The target is a DNA-binding transcriptional regulator of the ArsR family, from Pseudomonadota. Its binding site is a largely helical surface, with an aromatic center and polar margins.

Target sequence: MDTRNAAVKLEALGNPTRLALYRALVKAGHGGLSVGECQQRLQIASSTLSFHLKALIHAGLVAQERQSRTLICRANYDVMNALVGFLVDECCVEEQC

The starting minibinder, 86 residues long: SKAERRLLAEFARLTRGFLKEQGINMTVEEFFESDISRESLLSLLKYAAENAENPELKEIATQAYKDGDVVMAKYLLEEAVELENQ

Predicted starting complex, target first:
Amino acid sequence: MDTRNAAVKLEALGNPTRLALYRALVKAGHGGLSVGECQQRLQIASSTLSFHLKALIHAGLVAQERQSRTLICRANYDVMNALVGFLVDECCVEEQC
Amino acid sequence: SKAERRLLAEFARLTRGFLKEQGINMTVEEFFESDISRESLLSLLKYAAENAENPELKEIATQAYKDGDVVMAKYLLEEAVELENQ
């Protein structure tokens, strides 16, 4: 992950609604949440949720999979870990003893 | 969905109105593909928030403008362009 890629992801998370949505998906674990469950937790209109989800998917932070008649949304944990790792990598390496 | 299609169709129309008001001689697709400044995206969101008739679009644009959410603006443009190219 490079600076440009990380910046795109951070910009996508830089919205309170989208951040809350992302955190809900992270908390749900690998099973994810249905679109209906996301809507219920955030208490927002269906179209509003759809556009926020698509923004997270476009940034690579969320994946969506159809299971029968249900869309399941999941946080991409490998991307999450890479982003956090990018931010903390080489912490304090230039600090003088 | 049919609701998302109607919302996006209105957003495309509002974008054309915005470009006309700004004196920008571009299609919506040309505008999306240009190097749009943050200021222009926020102005587009403000224009949409003020002029949208669809209550969901009005809410989305209003909240995005308040939050400075240019990511939402770019995504709405992308989806509107994709819809028109079908």
């Amino acid at each position: 992950m490079d600076t440009r890629n990380a910046a795109v992801k951070l910009e996508a998370l830089g919205n309170p609604t989208r951040l809350a949505l992302y955190r809900a998906l992270v908390k749900a674990g690998h099973g994810g949440l249905s679109v209906g469950e996301c809507q219920q937790r955030l208490q927002i209109a269906s179209s509003t949720l759809s556009f926020h989800l698509k923004a997270l998917i476009h940034a690579g932070l969320v994946a969506q999979e159809r299971q029968s008649r249900t869309l399941i949304c999941r946080a991409n944990y490998d991307v999450m870990n890479a982003l956090v790792g990018f931010l903390v990598d080489e912490c304090c390496v230039e600090e003088q003893c | 969905s049919k609701a998302e299609r109607r919302l996006l169709a209105e957003f495309a129309r509002l974008t054309r109105g915005f470009l006309k008001e700004q004196g920008i001689n571009m299609t919506v697709e040309e505008f999306f593909e240009s190097d749009i400044s943050r200021e222009s995206l926020l102005s587009l969101l403000k224009y949409a928030a003020e002029n949208a008739e669809n209550p969901e679009l009005k809410e989305i644009a209003t909240q995005a403008y308040k939050d400075g959410d240019v990511v939402m603006a770019k995504y709405l443009l992308e989806e509107a362009v994709e819809l028109e190219n079908q």

Target F51 lies against binder L7, L8, I60, M72, Y75 and L76. To one side, binder D67 and D69 hydrogen-bond to target N15, and D69 also forms a salt bridge with target R18. Elsewhere along the margin, binder E4 meets target S50 and K54. All structures and binding effects here are computed rather than measured, and may be mistaken.

## Variant 1: positions 69 and 71

Changing the binder's D to Q at position 69 and V to Y at position 71 brings a large predicted loss. Both original residues touch target R18. Glutamine cannot supply the salt bridge, and tyrosine needs much more room than valine. Either could be responsible, as the variant cannot be placed reliably on the target.

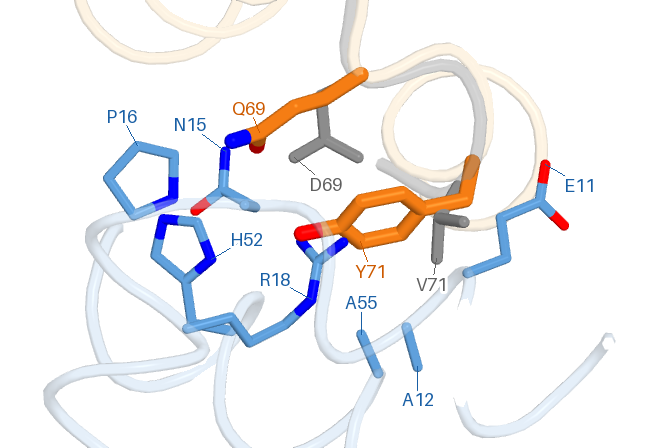
D to Q at position 69 and V to Y at position 71, overlaid on the incumbent's pose, with old side chains gray, new ones orange, and target residues including E11, N15 and R18 blue. Only one of the repeated predictions is pictured each time, with dashes for its possible hydrogen bonds; the discussion ignores those that don't recur across predictions.

## Variant 2: positions 8 and 69

L to P at position 8, with D to E at position 69, is expected to hurt badly. No dependable binding geometry emerges. Proline replaces a leucine touching target F51 and may distort the binder's first helix, while glutamate keeps the charge at 69 but carries it one carbon farther out.

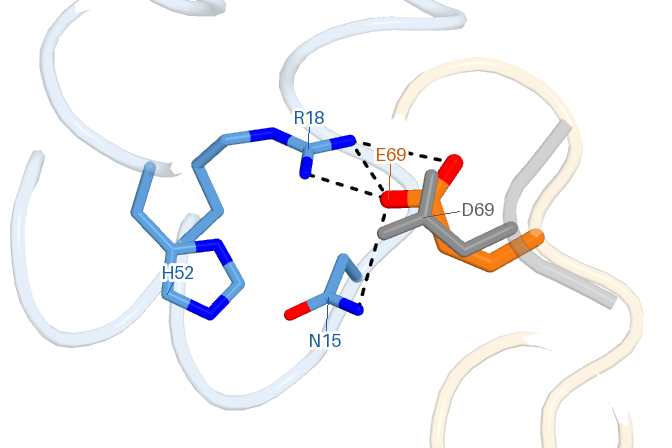
D to E at position 69, beside target N15, R18 and H52.

## Variant 3: positions 4, 72 and 78

Predicted affinity decreases sharply with E to Q at position 4, M to R at position 72 and E to D at position 78. The new contacts are uncertain. Arginine puts a charge where methionine rests against target F51 and H52, and glutamine gives up the charge that pairs with target K54.

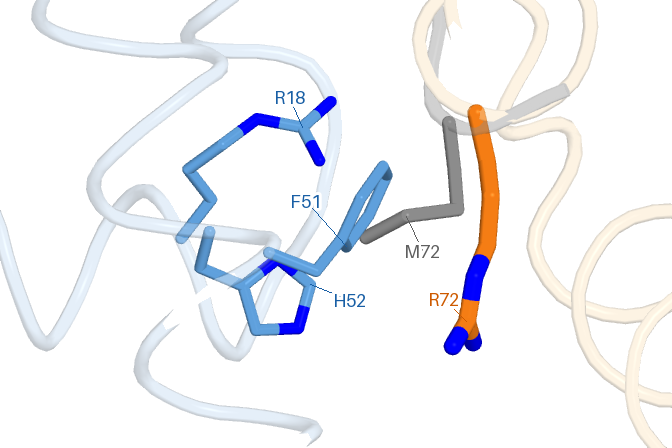
M to R at position 72, with target R18, F51 and H52.

## Variant 4: positions 56, 69 and 76

E to K at position 56, D to T at position 69 and L to K at position 76 make a far poorer predicted binder. Its placement is unresolved. Removing two acids and adding two lysines plausibly suits a site bearing R18 and K54 poorly, and target F51 is denied a hydrophobic neighbor.

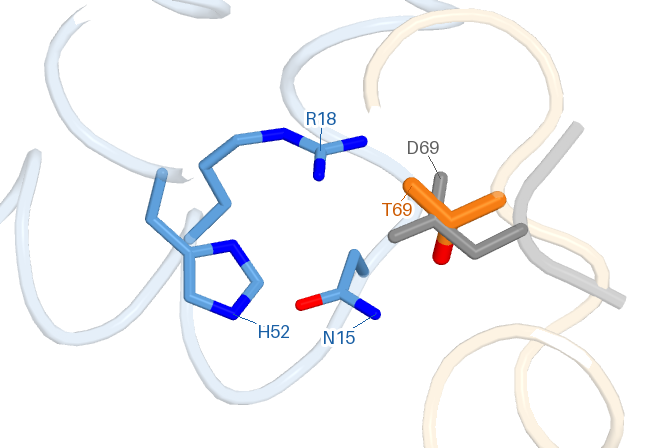
D to T at position 69, overlaid on the incumbent's pose near target N15 and R18.

## Variant 5: positions 4, 69 and 78

Together, E to F at position 4, D to F at position 69 and E to D at position 78 are predicted to be very damaging. The complex is poorly defined, but phenylalanine can reproduce neither the hydrogen bonds nor the salt bridges of binder E4 and D69.

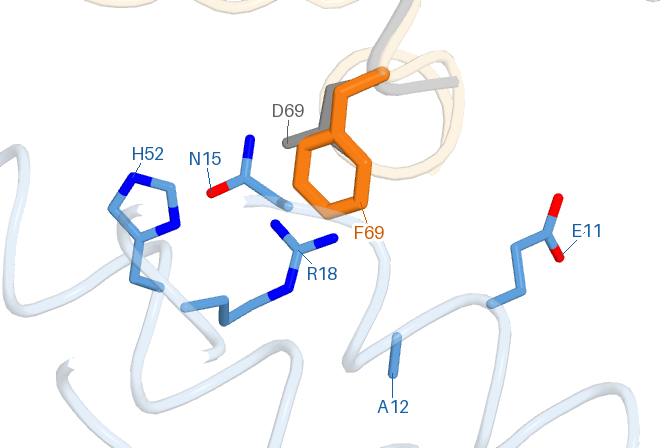
D to F at position 69, overlaid on the incumbent's pose near target N15, R18 and H52.

## Variant 6: positions 70 and 71

A predicted loss follows V to K at position 70 and V to H at position 71. Binder V70 only grazes target E11, while V71 lies against E11 and R18. Lysine might pair with that glutamate, but no trustworthy arrangement supports this, and histidine may be too bulky for its place.

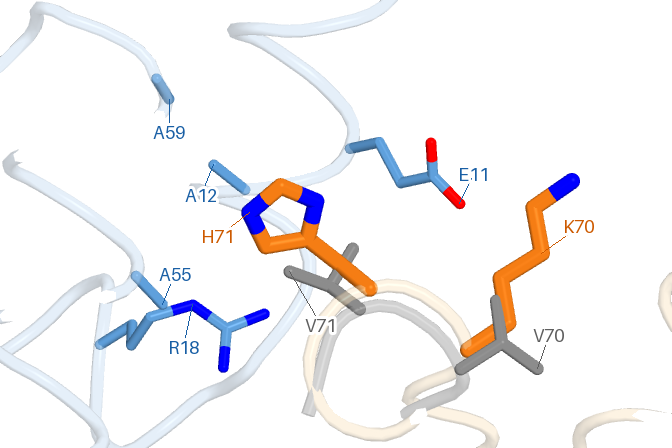
V to K at position 70 and V to H at position 71, near target E11, A12 and R18.

## Variant 7: positions 28 and 72

V to I at position 28 and M to A at position 72 are expected to hurt greatly. The variant has no clear orientation on the target. Since binder V28 makes no persistent target contact, suspicion falls on alanine, probably too short to reach target F51 and H52.

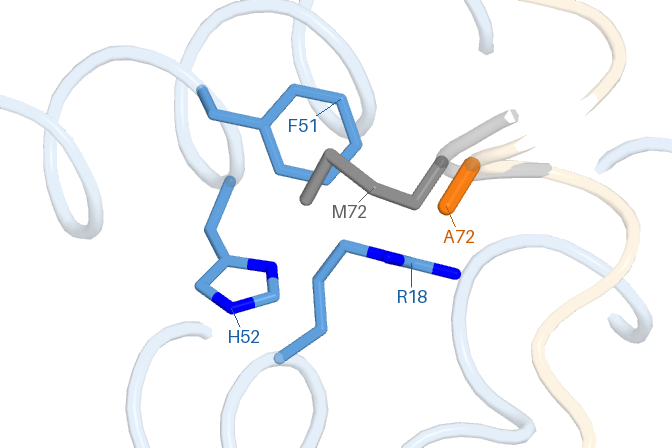
M to A at position 72, facing target F51 and H52.

## Variant 8: positions 56, 67 and 76

With E to I at position 56, D to N at position 67 and L to W at position 76, predicted affinity decreases. Binder I56 touches target S47 without the former hydrogen bond, and N67 trades the bond to target N15 for contact with P16. Binder W76 still meets target F51, but binder L8 no longer does. The lost hydrogen bonds may explain part of the decline.

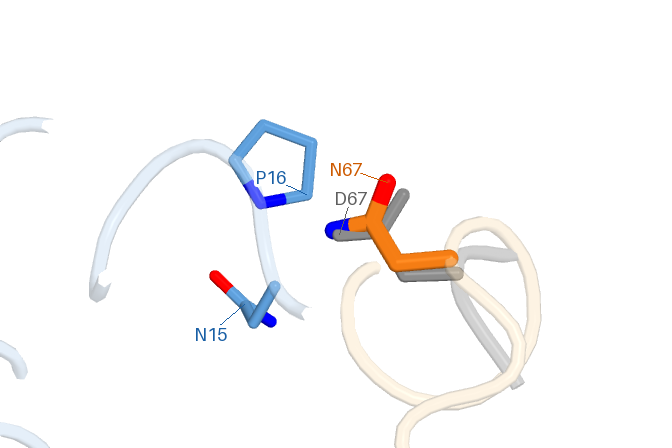
D to N at position 67, beside target N15 and P16.

## Variant 9: positions 56, 69 and 72

E to S at position 56, D to T at position 69 and M to Y at position 72 give a large predicted loss. The new interface cannot be read with confidence. Threonine lacks the charge for target R18, and a rigid ring may fit against target F51 and H52 less readily than flexible methionine.

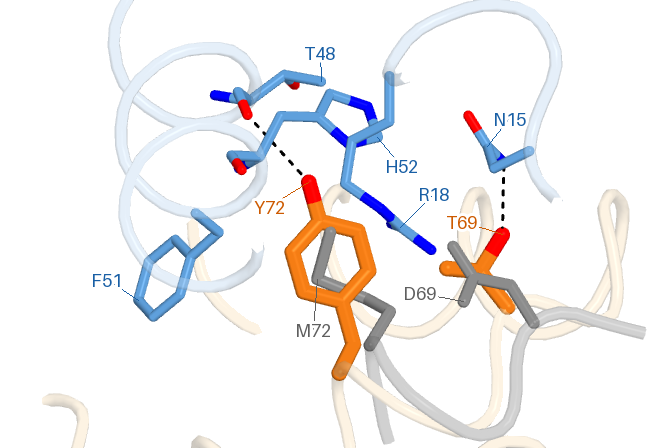
D to T at position 69 and M to Y at position 72, with target N15, R18, F51 and H52.

## Variant 10: positions 42, 71 and 75

L to I at position 42, V to A at position 71 and Y to V at position 75 produce a far better predicted binder. Position 42 has no lasting target contact in either form. Binder A71 keeps the contact with target E11 but leaves R18. V75 gives up the tyrosine's contact with target F51 and sits against K54, A55 and H58.

Nearby, binder V70 now rests on target E11, and binder E78 hydrogen-bonds to target H58. Smaller side chains may let the binder's fifth helix settle more snugly, although no single change can be credited. All three pass into the new incumbent.

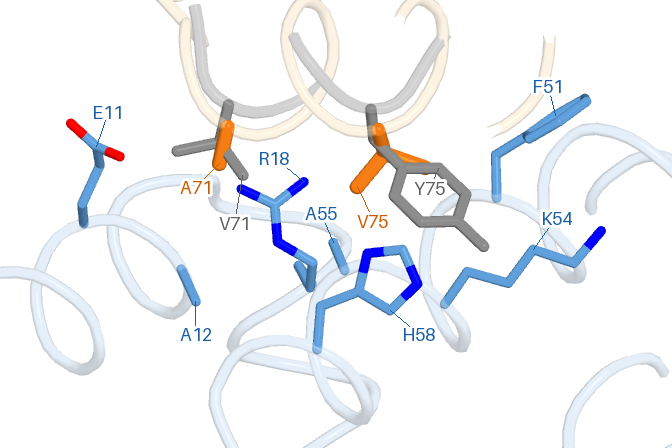
V to A at position 71 and Y to V at position 75, with target E11, R18, F51, K54, A55 and H58.

## Variant 11: positions 3, 7 and 69

A to R at position 3, L to F at position 7 and D to N at position 69 are predicted to be highly damaging. No reliable complex results. Asparagine preserves aspartate's shape without its charge, which points toward the salt bridge with target R18, though a new ring beside target F51 could also interfere.

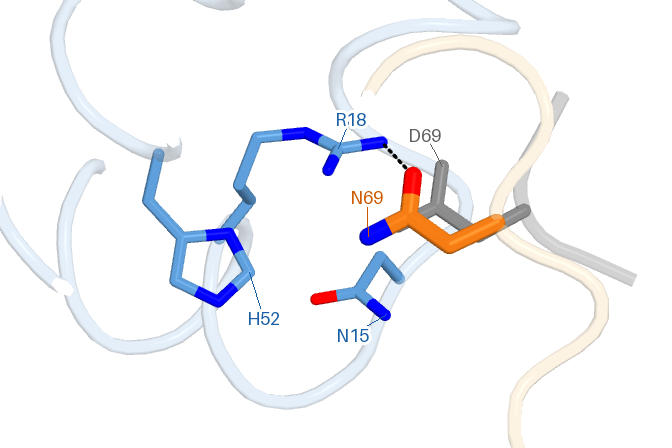
D to N at position 69, near target N15 and R18.

## Variant 12: positions 69 and 72

After D to R at position 69 and M to L at position 72, predicted affinity decreases steeply. The binding mode is uncertain, but in the incumbent's geometry arginine would face the like charge of target R18. Branched leucine may also fit less well against target F51 and H52.

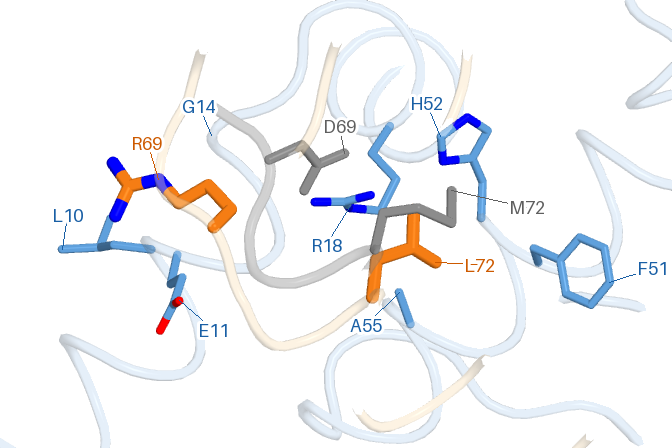
D to R at position 69 and M to L at position 72, with target R18, F51 and H52.

## Variant 13: positions 71, 74 and 79

Combining A to Q at position 71, K to E at position 74 and E to R at position 79 is expected to hurt severely. The charge reversals remove salt bridges from binder K74 to target E11 and from binder E79 to target K54, leaving R79 near that lysine's positive charge. Binder E4 also loses its polar contacts. Hydrogen bonding from Q71 to the target backbone and new salt bridges from binder R38 and E82 apparently fail to compensate.

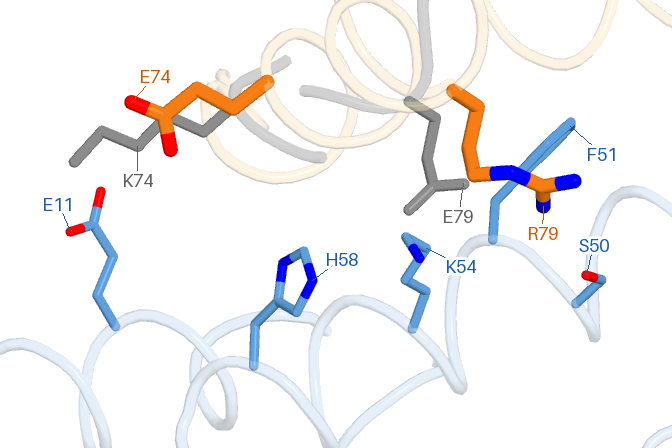
K to E at position 74 and E to R at position 79, with target E11, F51 and K54.

## Variant 14: positions 25 and 75

N to D at position 25 and V to A at position 75 yield a large predicted loss. Binder position 25, in a loop, has no regular target partner before or after. Alanine at 75 touches target A55 but no longer K54 or H58, and binder E79 loses its salt bridge. Valine's extra bulk therefore seems useful.

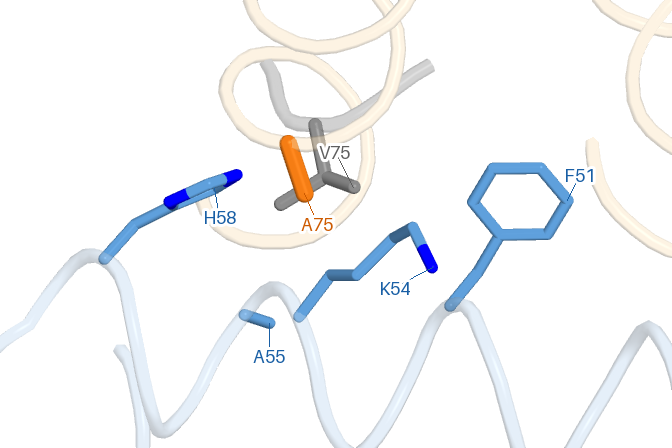
V to A at position 75, opposite target K54, A55 and H58.

## Variant 15: positions 56 and 78

E to D at position 56, paired with E to T at position 78, is expected to help. In the incumbent, E56 only brushes target A45 and S47, whereas the shorter aspartate lies against S47 and hydrogen-bonds to it. Threonine keeps contact with target H58 without the hydrogen bond, and binder E79 loses its salt bridge to target K54. The fit at S47 may outweigh these losses. Both changes join the incumbent.

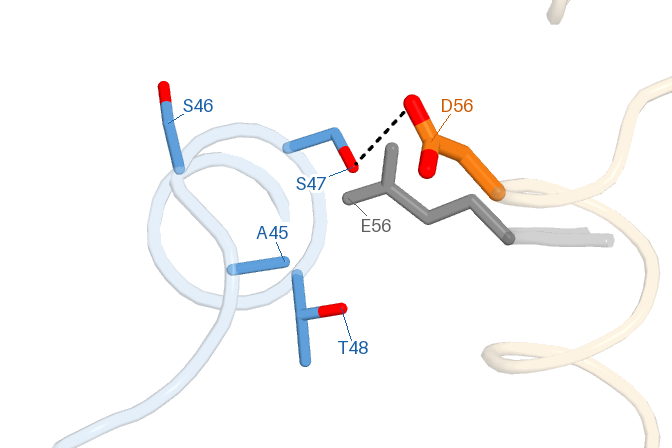
E to D at position 56, beside target A45, S46, S47 and T48.

## Variant 16: positions 69, 71 and 76

D to P at position 69, A to W at position 71 and L to M at position 76 leave a much poorer predicted binder. Its position on the target is doubtful. Proline offers no polar side chain to target N15 or R18, and tryptophan probably crowds the space beside target E11.

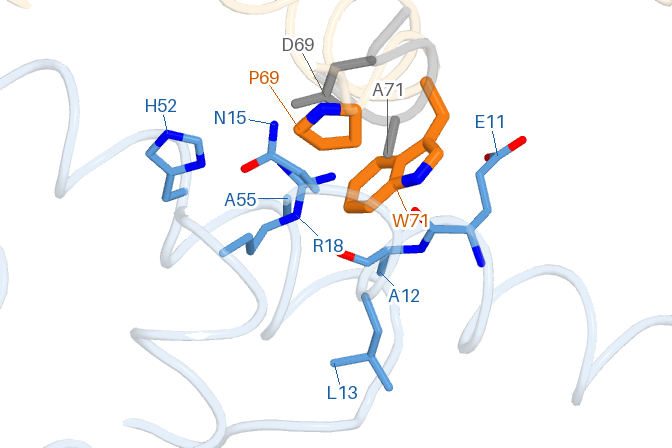
D to P at position 69 and A to W at position 71, overlaid on the incumbent's pose near target E11, N15 and R18.

## Variant 17: positions 71 and 72

With A to N at position 71 and M to Q at position 72, the predicted loss is large. Asparagine gains a hydrogen bond to target E11, but binder V70 loses contact there. Glutamine reaches target F51 and no longer H52, suggesting that a polar group of similar length is a poor substitute for methionine.

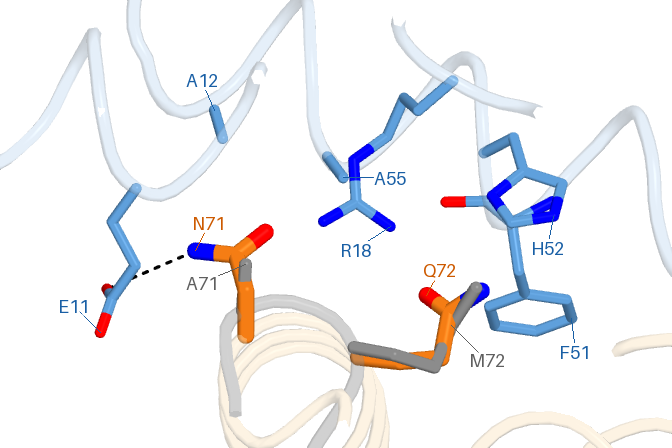
A to N at position 71 and M to Q at position 72, with target E11, F51 and H52.

## Variant 18: positions 8, 75 and 76

L to G at position 8, V to A at position 75 and L to V at position 76 are predicted to be strongly damaging. Glycine loses target F51 and alanine loses target H58, although V76 still touches F51. Binder D56 also parts from target S47. New contacts from binder E4 and E79 seem insufficient to offset the thinner hydrophobic surface.

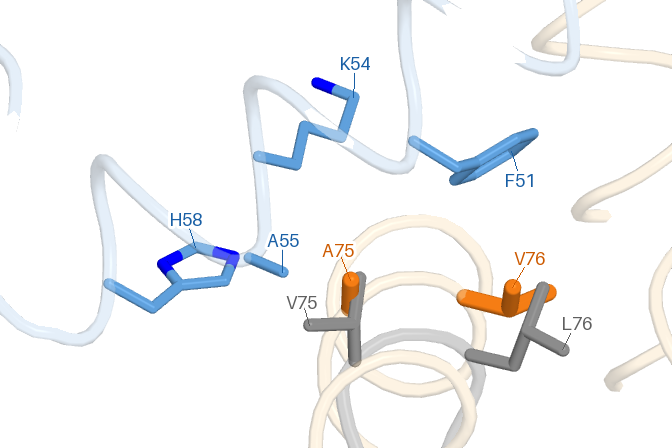
V to A at position 75 and L to V at position 76, facing target F51, K54, A55 and H58.

## Variant 19: positions 32, 75 and 78

F to S at position 32, V to G at position 75 and T to F at position 78 greatly decrease predicted affinity. Phenylalanine keeps threonine's contact with target H58, but glycine retains none of valine's contacts, and binder E79 separates from H58. Position 32 has no stable target contact, so any effect there may come through the binder's fold.

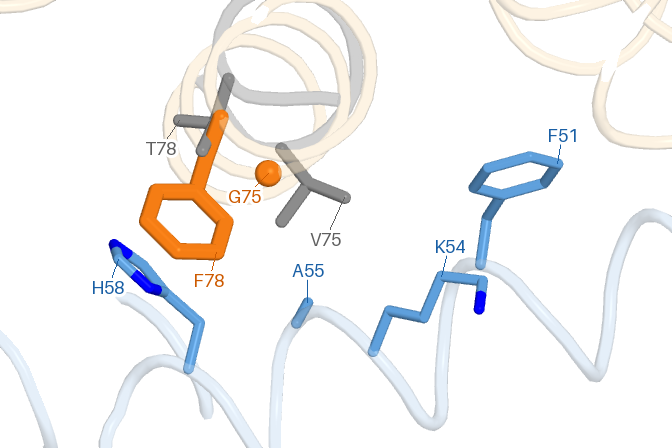
V to G at position 75 and T to F at position 78, near target K54, A55 and H58.

## The resulting design

Variant 15 is the best overall and a far better predicted binder than the start. It carries I42, A71 and V75 from variant 10, together with D56 and T78.

Its sequence: SKAERRLLAEFARLTRGFLKEQGINMTVEEFFESDISRESLISLLKYAAENAENPDLKEIATQAYKDGDVAMAKVLLTEAVELENQ

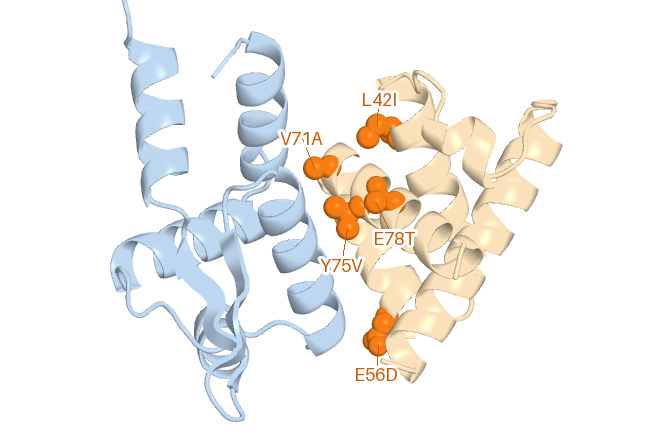
The final complex, with the target pale blue, the binder pale orange, and side chains that differ from the start as orange spheres.

## What the predictions favor

The predictions favor a hydrophobic cradle for target F51, built from binder L7, L8, I60, M72 and L76, with methionine also reaching target H52. Along the binder's fifth helix, size appears decisive: alanine suits position 71, while valine at 75 spans target K54, A55 and H58 as tyrosine, alanine and glycine do not.

Around this center, the favored design pairs binder D69 with target N15 and R18, D67 with target N15, D56 with target S47, E4 with target S50 and K54, and K74 with target E11. Binder T78 and E79 meet target H58.

Every variant replacing binder D69 or M72 is a large predicted loss, although each carries other changes too. The predictions thus favor keeping both, and avoiding bulky or polar residues at 71, charge reversals at 74 and 79, and charged or undersized side chains around target F51.